# Side-chain changes in an antibody Fv modelled against a phage tail assembly chaperone

A glutamate that directly follows a tryptophan in a strand marks the site studied here, on a phage tail assembly chaperone from Paracoccaceae. Nearby lie an acidic loop and a helix bearing two adjacent arginines. All structures and binding outcomes were predicted from computed models, and none was measured.

Target sequence: MLKIIKNPTFKTSVRVFVPVDNGQTEQTFTVEFRALTRSEAASFDAVSAEGADEFLRRIVVGWEGAVDSDGDAFEYSAANLDTLIDIPFVRQALTTAYFSATSGVKAAKRGN

Starting Fv: VH: QVQLQQSGPELVRPGASVKMSCKASGYTFTGFYMHWVKQRPGQALEWIGMINANTGHTTLNQKFRGKATLNVDKSSNTAYMQLSSLTSEDSAVYYCARKDFATFYWGQGTTLTVSS VL: DIQMTQSPASLSASVGETVTITCRASENIYYAVTWYQQKQGKSPQLLVYNADLLEEGVPSRFSGSGSGTQFSLKINSLQPEDFGGYFCQHQSSTFVTFGGGTKLEVK

Modelled complex:
């Protein structure tokens, strides 16, 4: 039975591929996302940097498991979100995790 | 299940100090800050500060510098707050709280009464 | 520090009425506002986060709205259990700010 929920929230592990010498290392944290309807998503200007930032600010509604360089918890806040989305490999990881989860199709590899 | 169990009510005289506790369970204590909040009867909530449960690093609201001292004991998963040089203005309910993603999970509060 | 200005400080209303409480942020905080209900003598209870996301188990008569610097909490068709305290909250990277609160009383 399908239950209609316009903007469901969901929590998922986000895989971040951090650049290191001669490669990447995988780190993860748990992000709570708000799923948008197609019409809501269309209201953002996906081509501009500002529109892409606004989209990420709308869909990322919380997280746990992020730490700063000193190992201190990097708690969710609007300011800390702006820090994360300014980092290219974090921005990419958030975007990938969101669209993978909201596509309605499990990844063919199942292992991401 | 996350639980924050705060110590019982305190009745103390002006000029004294008091130490109250917040025992955490149901999550990895050292992975989070513990926040402390003051609420006088019928008044707004005031943020006191937060402490990193792993490192002991603190951030205090300037209003509470010299008044509040925050500590943790990792072996017992317990956060502590000490209030010094008590006056009647310190009579309030004090909450501990932990971030749950974007929002707070609150303890039940500790009532402090400063009376001569 | 970001300040949150909440209004009204007190409000009288009857069961069945619709009320609106507002918070204004001193600078743009996008959607980063949380609303709590607090009954006398009790810990705060989460109602709405991220400006308009209703917490699980909260009645649908509660709704949040706003972005930027202006935010509202609306309670449609008040029930007896809705009387009590309400406040908004914002967290920056280094500071937590609460609105001054609204006391909702039965008329």
């Amino acid at each position: 039975m399908l239950k209609i929920i316009k903007n469901p929230t969901f929590k998922t592990s986000v895989r971040v591929f951090v650049p290191v010498d001669n490669g990447q290392t995988e780190q993860t944290f748990t992000v709570e996302f708000r799923a948008l309807t197609r019409s809501e998503a269309a209201s953002f200007d996906a081509v501009s940097a500002e529109g892409a930032d606004e989209f990420l600010r709308r869909i990322v509604v919380g997280w746990e498991g992020a730490v700063d360089s000193d190992g201190d918890a990097f708690e969710y806040s609007a300011a800390n979100l702006d820090t994360l989305i300014d980092i290219p490999f974090v921005r990419q990881a958030l975007t990938t995790a969101y669209f993978s989860a909201t596509s309605g199709v499990k990844a063919a590899k199942r292992g991401n | 299940q996350v639980q924050l169990q705060q110590s019982g009510p305190e009745l103390v005289r002006p000029g004294a100090s008091v130490k109250m506790s917040c025992k955490a369970s149901g999550y990895t204590f050292t992975g989070f800050y513990m926040h402390w909040v003051k609420q006088r009867p019928g008044q707004a909530l005031e943020w006191i500060g937060m402490i990193n449960a792993n490192t002991g690093h603190t951030t205090l609201n300037q209003k509470f510098r010299g008044k509040a001292t925050l500590n943790v004991d990792k072996s017992s998963n317990t956060a502590y707050m000490q209030l010094s040089s008590l006056t009647s203005e310190d009579s309030a309910v004090y909450y501990c709280a932990r971030k749950d993603f974007a929002t707070f999970y609150w303890g039940q509060g500790t009532t402090l009464t400063v009376s001569s | 520090d970001i300040q949150m200005t909440q209004s009204p400080a007190s409000l009288s209303a009857s069961v069945g009425e619709t009320v609106t409480i507002t918070c204004r942020a001193s600078e743009n905080i996008y959607y980063a506002v949380t609303w709590y209900q607090q009954k006398q003598g009790k810990s705060p209870q989460l109602l709405v986060y991220n400006a308009d996301l209703l917490e699980e188990g909260v009645p649908s008569r509660f709704s949040g709205s706003g972005s930027g610097t202006q935010f509202s909490l609306k309670i449609n068709s008040l029930q007896p259990e809705d009387f009590g305290g309400y406040f908004c909250q914002h967290q920056s990277s280094t500071f937590v700010t609460f609105g001054g609160g609204t006391k909702l009383e039965v008329k």

Numbering runs sequentially along each chain. Binder residues are marked heavy-chain or light-chain, and all others belong to the target. Each trial was built on and compared with the current lead, initially the starting Fv.

## 1. Heavy-chain position 101

Changing heavy-chain phenylalanine 101 to tryptophan seemed, in the model, unfavorable to binding. The original CDR-H3 ring lay against Lys11, Thr30, Glu32, Gly62, Trp63 and Glu64, and the residue's backbone hydrogen-bonded to Glu64. Tryptophan kept all of this, reached Val31 and added a hydrogen bond to Glu64, while light-chain Tyr49 lost Val61. These contacts did not readily explain the decline, and the change was dropped.

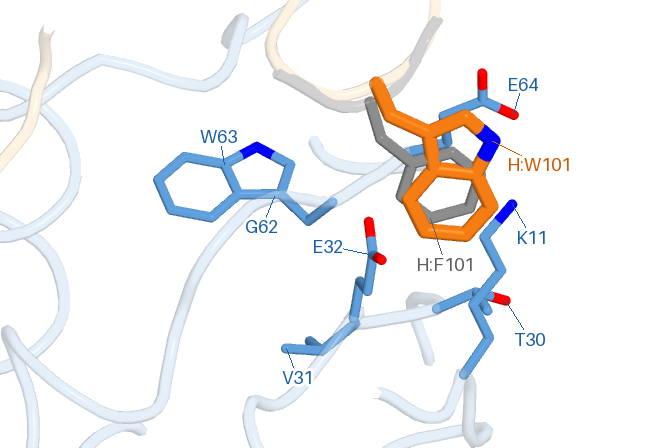
Heavy-chain phenylalanine 101 (gray, old) to tryptophan (orange, new), with target residues (blue) including Val31, Trp63 and Glu64. These views use one predicted model apiece and draw its polar contacts as dashes; some don't hold up in repeat predictions, and the text doesn't count them.

## 2. Heavy-chain position 101 and light-chain position 53

Carrying heavy-chain phenylalanine 101 to arginine and light-chain leucine 53 to serine, the binder was predicted to interact far more weakly than the current lead. The leucine, in CDR-L2, had rested on Thr9, Arg34 and Val61. The variant could not be placed reliably, so its contacts were unknown. Losing two hydrophobic side chains was a plausible cause, though their effects could not be separated. Both changes were discarded.

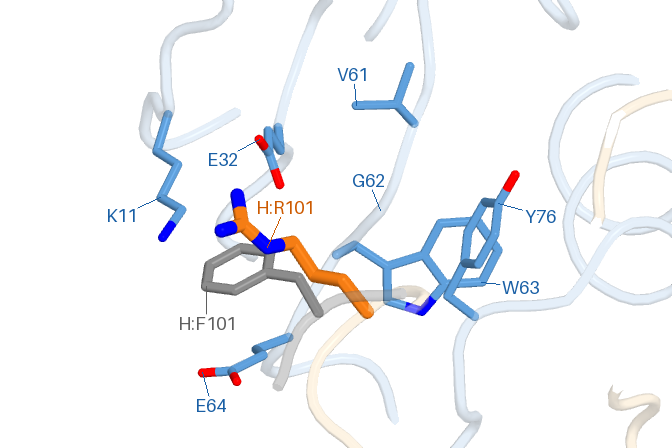
Heavy-chain phenylalanine 101 to arginine, superimposed on the earlier design's pose, with Glu32, Trp63 and Glu64.

## 3. Heavy-chain position 100

The outcome of changing heavy-chain aspartate 100 to serine was a predicted gain in binding. The CDR-H3 aspartate had held a negative charge close to Glu64, whereas the neutral serine hydrogen-bonded to it. Light-chain Leu53 also reached Asn7, and light-chain Tyr49 lost Val61. Relief of charge repulsion was the likeliest explanation. This variant became the current lead.

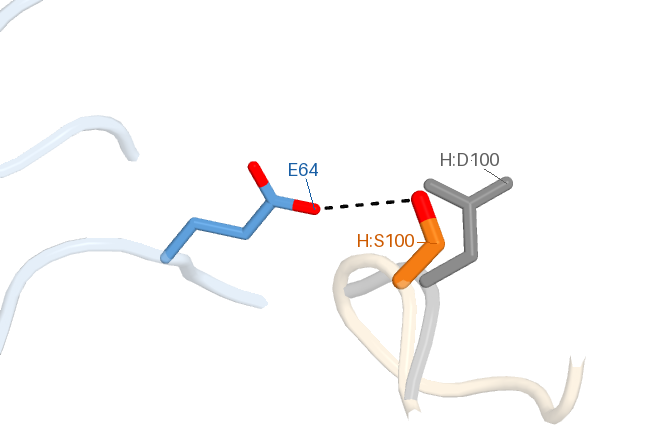
Heavy-chain aspartate 100 to serine, with Glu64.

## 4. Light-chain position 30

Changing light-chain tyrosine 30 to asparagine appeared inconsequential for predicted binding. The CDR-L1 ring had leaned on Arg57 in the helix, while the shorter amide only grazed Arg57, Ala78 and Asp82. The ring's packing therefore seemed to contribute little. Tyrosine was retained.

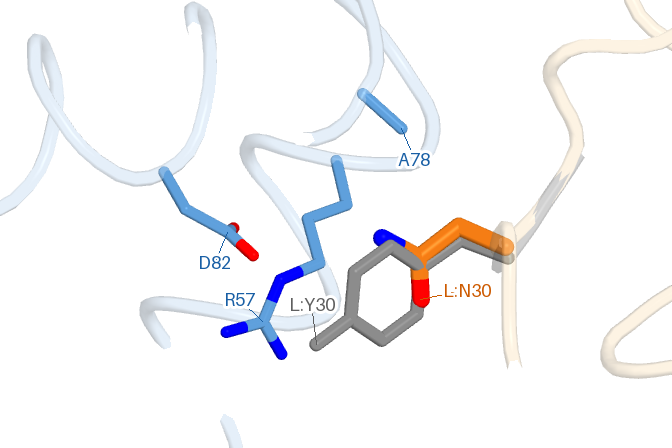
Light-chain tyrosine 30 to asparagine, with Arg57, Ala78 and Asp82.

## 5. Heavy-chain positions 32 and 101

With heavy-chain phenylalanine 32 changed to glutamate and phenylalanine 101 to serine, the modelled interaction was much weaker than that of the current lead. In CDR-H1, a ring against Glu64 gave way to a like charge. The serine kept the backbone bond and hydrogen-bonded to target Glu32, but packed only against Gly62. Heavy-chain Arg98 lost its salt bridge to Glu64, and light-chain Leu53 left Asn7. Repulsion and lost packing may both have contributed, and neither change was kept.

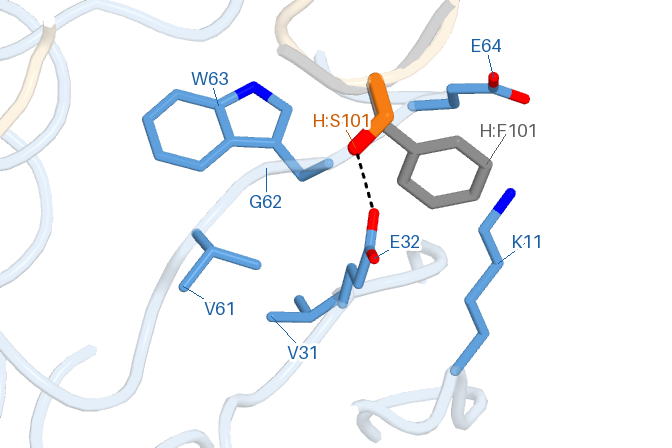
Heavy-chain phenylalanine 101 to serine, with target Glu32, Gly62 and Glu64.

## 6. Heavy-chain position 52 and light-chain position 92

Changing heavy-chain asparagine 52 to serine and light-chain serine 92 to alanine brought a computed gain in binding. The new CDR-H2 serine preserved the hydrogen bond and packing with Asp72. In CDR-L3, a glancing contact with Ser77 was replaced by a main-chain hydrogen bond with Ala79. Heavy-chain Asn54 gained a bond to the Gly71 backbone and heavy-chain Thr55 settled against Asp72, although heavy-chain Phe101 lost Glu32. The smaller side chains may have let both loops sit closer, but neither could be credited alone. The pair was carried forward in the current lead.

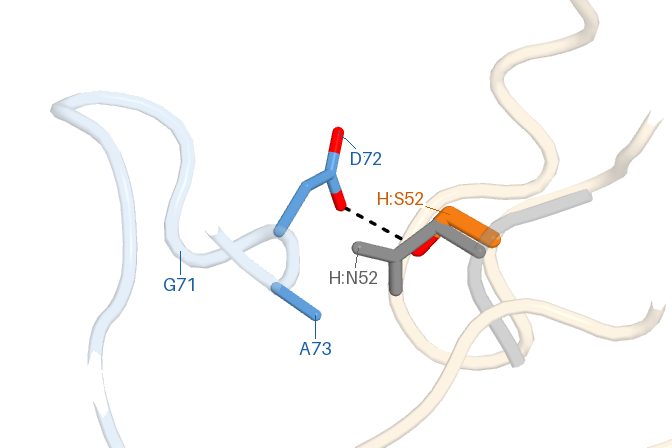
Heavy-chain asparagine 52 to serine, with Gly71, Asp72 and Ala73.

## 7. Heavy-chain positions 32 and 100

Together, heavy-chain phenylalanine 32 to lysine and serine 100 to tyrosine seemed to make little difference to predicted binding. Lysine traded ring packing on Glu64 for a salt bridge. Tyrosine lay against Glu64, which the serine by then scarcely reached, and heavy-chain Phe101 gained Val31 and Glu32. The cost of stripping water from charged groups may have offset these additions. The pair was not adopted.

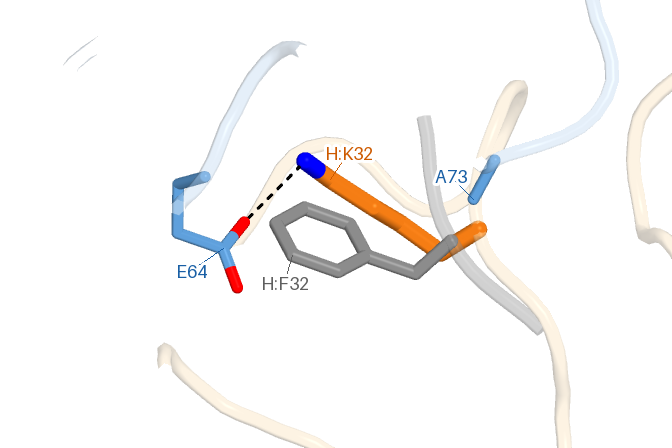
Heavy-chain phenylalanine 32 to lysine, with Glu64 and Ala73.

## 8. Heavy-chain position 101

Carrying heavy-chain phenylalanine 101 to tyrosine, the binder was expected to match the current lead. The ring covered the same five residues and the backbone bond to Glu64 persisted, while the hydroxyl found no hydrogen-bond partner on the target. The site apparently accepted either six-membered ring. Phenylalanine stayed.

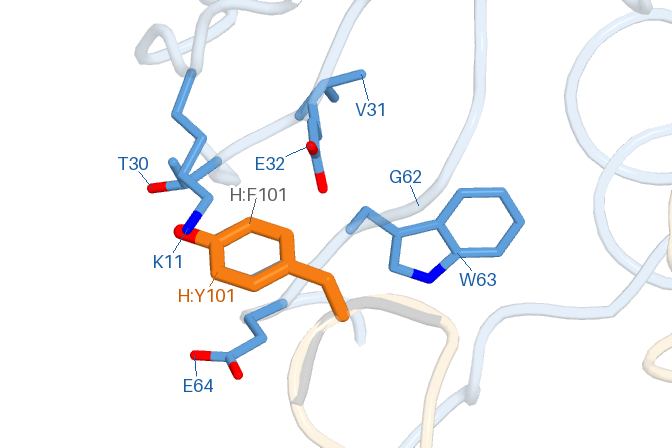
Heavy-chain phenylalanine 101 to tyrosine, with Lys11, Thr30, Trp63 and Glu64.

## 9. Heavy-chain position 101 and light-chain position 31

The outcome of combining heavy-chain phenylalanine 101 to tyrosine with light-chain tyrosine 31 to glutamine was no real change in predicted binding. The heavy-chain tyrosine behaved as before. In CDR-L1, the old ring had packed against Arg57 and Arg58. Glutamine kept packing on Arg58 and hydrogen-bonded to Arg34, Arg58 and the backbones of Arg57 and Arg58, which suggested an even exchange of packing for polar bonds. Neither change was retained.

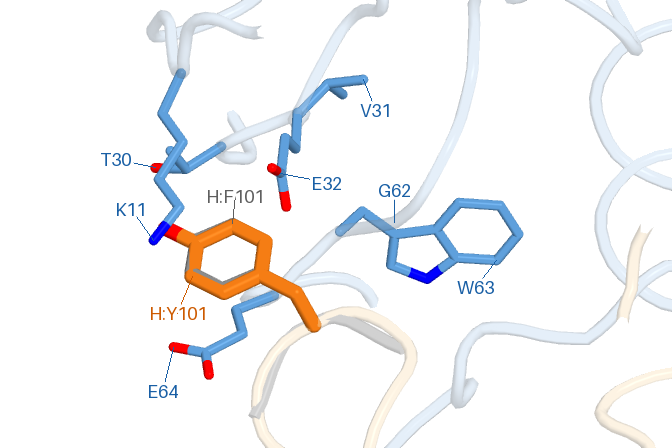
Heavy-chain phenylalanine 101 to tyrosine in the double variant, with Lys11, Trp63 and Glu64.

## 10. Heavy-chain position 31

Changing heavy-chain glycine 31 to glutamate appeared neutral for modelled binding. Both residues merely brushed Ala73, so the added charge in CDR-H1 probably faced solvent. Glycine was kept.

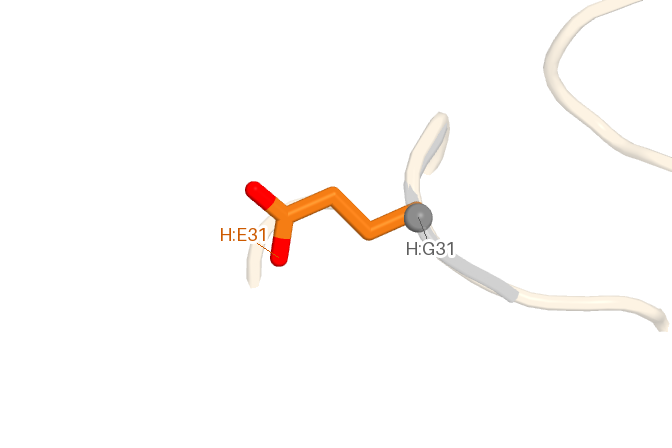
Heavy-chain glycine 31 to glutamate, with no target residue near enough to draw.

## 11. Light-chain position 92

With light-chain alanine 92 changed to phenylalanine, the predicted interaction was comparable to that of the current lead. The main-chain bond with Ala79 survived, another formed with Ala78, and the residue packed against both. These small alanines perhaps offered too little surface to reward a large ring. The change was set aside.

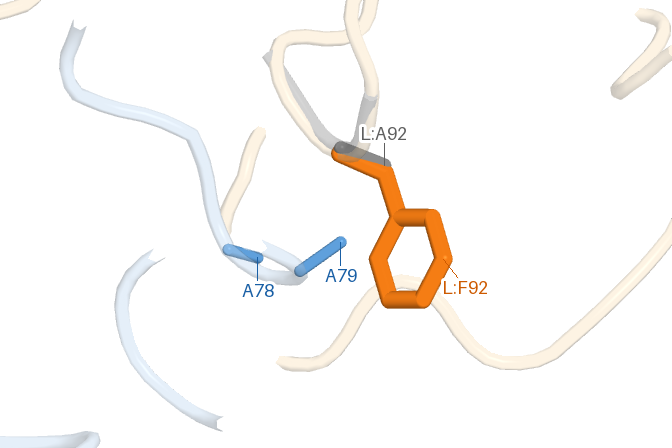
Light-chain alanine 92 to phenylalanine, with Ala78 and Ala79.

## 12. Heavy-chain position 55

Changing heavy-chain threonine 55 to histidine produced no appreciable change in computed binding. Histidine preserved the hydrogen bond and packing with Asp72, and added contact with Gly71 and a bond to the Asp70 backbone. Bonds on this loop may simply have replaced ones to water. Threonine remained.

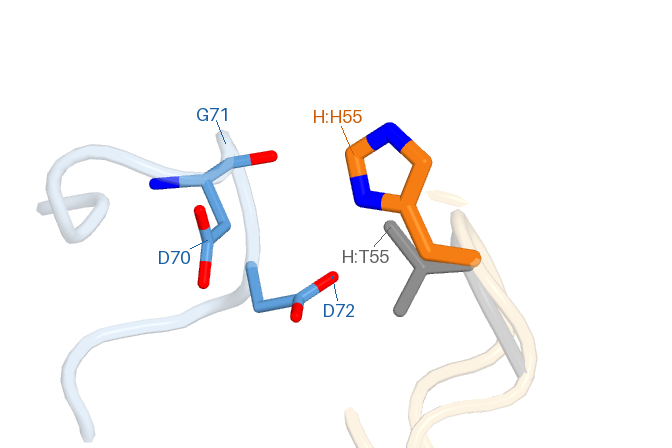
Heavy-chain threonine 55 to histidine, with Asp70, Gly71 and Asp72.

## 13. Light-chain position 30

Changing light-chain tyrosine 30 to aspartate seemed of little consequence for predicted binding. Packing on Arg57 disappeared and the new carboxylate sat near Asp82. Unlike the repulsion at Glu64, this one had no evident cost, possibly because solvent screened it. The change was not adopted.

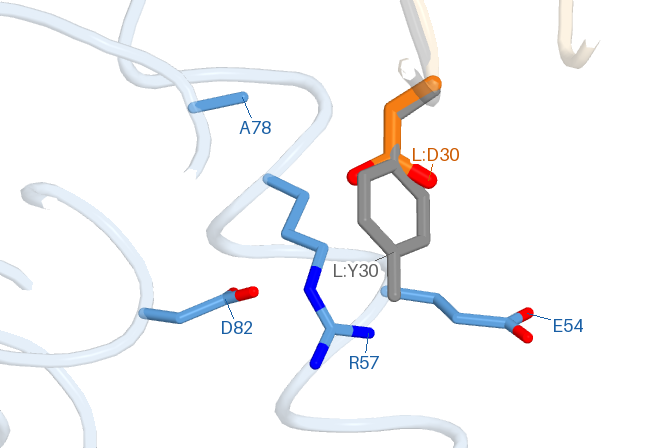
Light-chain tyrosine 30 to aspartate, with Glu54, Arg57 and Asp82.

## 14. Heavy-chain position 54 and light-chain position 92

Carrying heavy-chain asparagine 54 to aspartate and light-chain alanine 92 to methionine, the binder roughly matched the current lead in modelled strength. The CDR-H2 aspartate lost the bond to the Gly71 backbone and found no stable partner. Methionine kept the main-chain bond with Ala79 and lay against Ala78. Heavy-chain Ser52 stopped packing on Asp72, as did light-chain Tyr31 on Arg57. These differences were presumably minor or cancelled out, and neither change was kept.

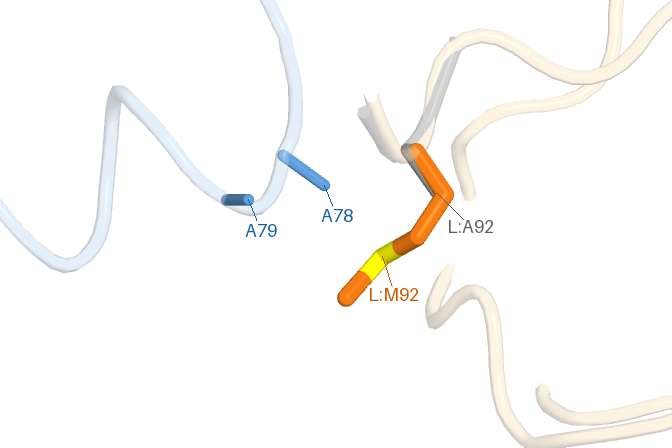
Light-chain alanine 92 to methionine, with Ala78 and Ala79.

## 15. Light-chain position 30

The outcome of changing light-chain tyrosine 30 to glycine was essentially unaltered predicted binding. Glycine made no lasting target contact, and light-chain Tyr31 also lost Arg57. As with asparagine and aspartate, this implied that packing on Arg57 was dispensable. The current lead stood.

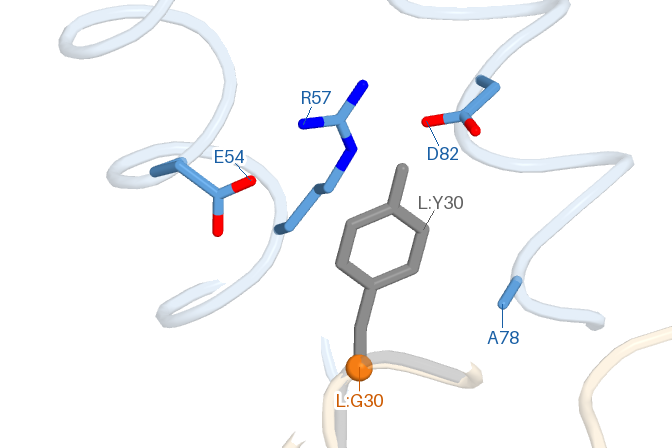
Light-chain tyrosine 30 to glycine, with Glu54, Arg57 and Asp82.

## Final design and preferences of the site

The best design came from trial 6 and carried heavy-chain aspartate 100 to serine, heavy-chain asparagine 52 to serine and light-chain serine 92 to alanine. Its interface was modelled with confidence, and it was predicted to bind far better than the starting Fv.

Final Fv: VH: QVQLQQSGPELVRPGASVKMSCKASGYTFTGFYMHWVKQRPGQALEWIGMISANTGHTTLNQKFRGKATLNVDKSSNTAYMQLSSLTSEDSAVYYCARKSFATFYWGQGTTLTVSS VL: DIQMTQSPASLSASVGETVTITCRASENIYYAVTWYQQKQGKSPQLLVYNADLLEEGVPSRFSGSGSGTQFSLKINSLQPEDFGGYFCQHQASTFVTFGGGTKLEVK

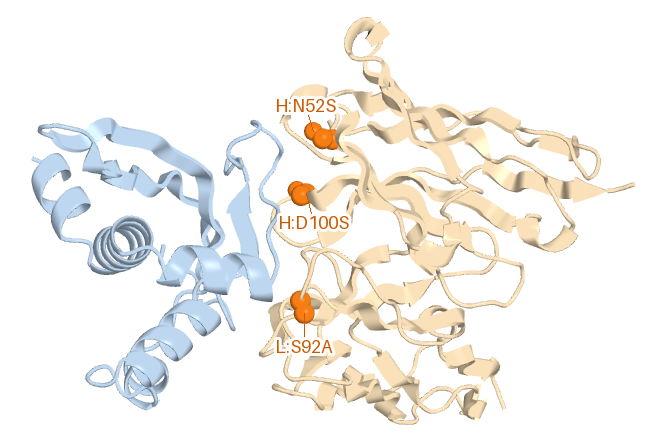
The final complex, with the target pale blue, the binder pale orange and side chains that differ from the start as orange spheres.

Several contacts in this design were never varied directly, so their importance remained untested. Heavy-chain Arg98 formed a salt bridge with Glu64, heavy-chain Tyr33, His35 and Lys99 met Glu75, and light-chain Asp52 paired with Arg34 and Arg58.

The predictions favored phenylalanine or tyrosine at heavy-chain 101, against the strand surface around Trp63, and a neutral residue at heavy-chain 100, beside Glu64. They also favored serine at heavy-chain 52, bonded to Asp72, together with alanine at light-chain 92, whose backbone bond to Ala79 survived larger side chains. Light-chain 30 and 31 and heavy-chain 31 and 55 tolerated the replacements tried, without benefit.

The models argued against acidic side chains beside Glu64 and tryptophan at heavy-chain 101. Arginine or serine there, and serine in place of light-chain Leu53, were also best avoided, although each was tried only in a double change.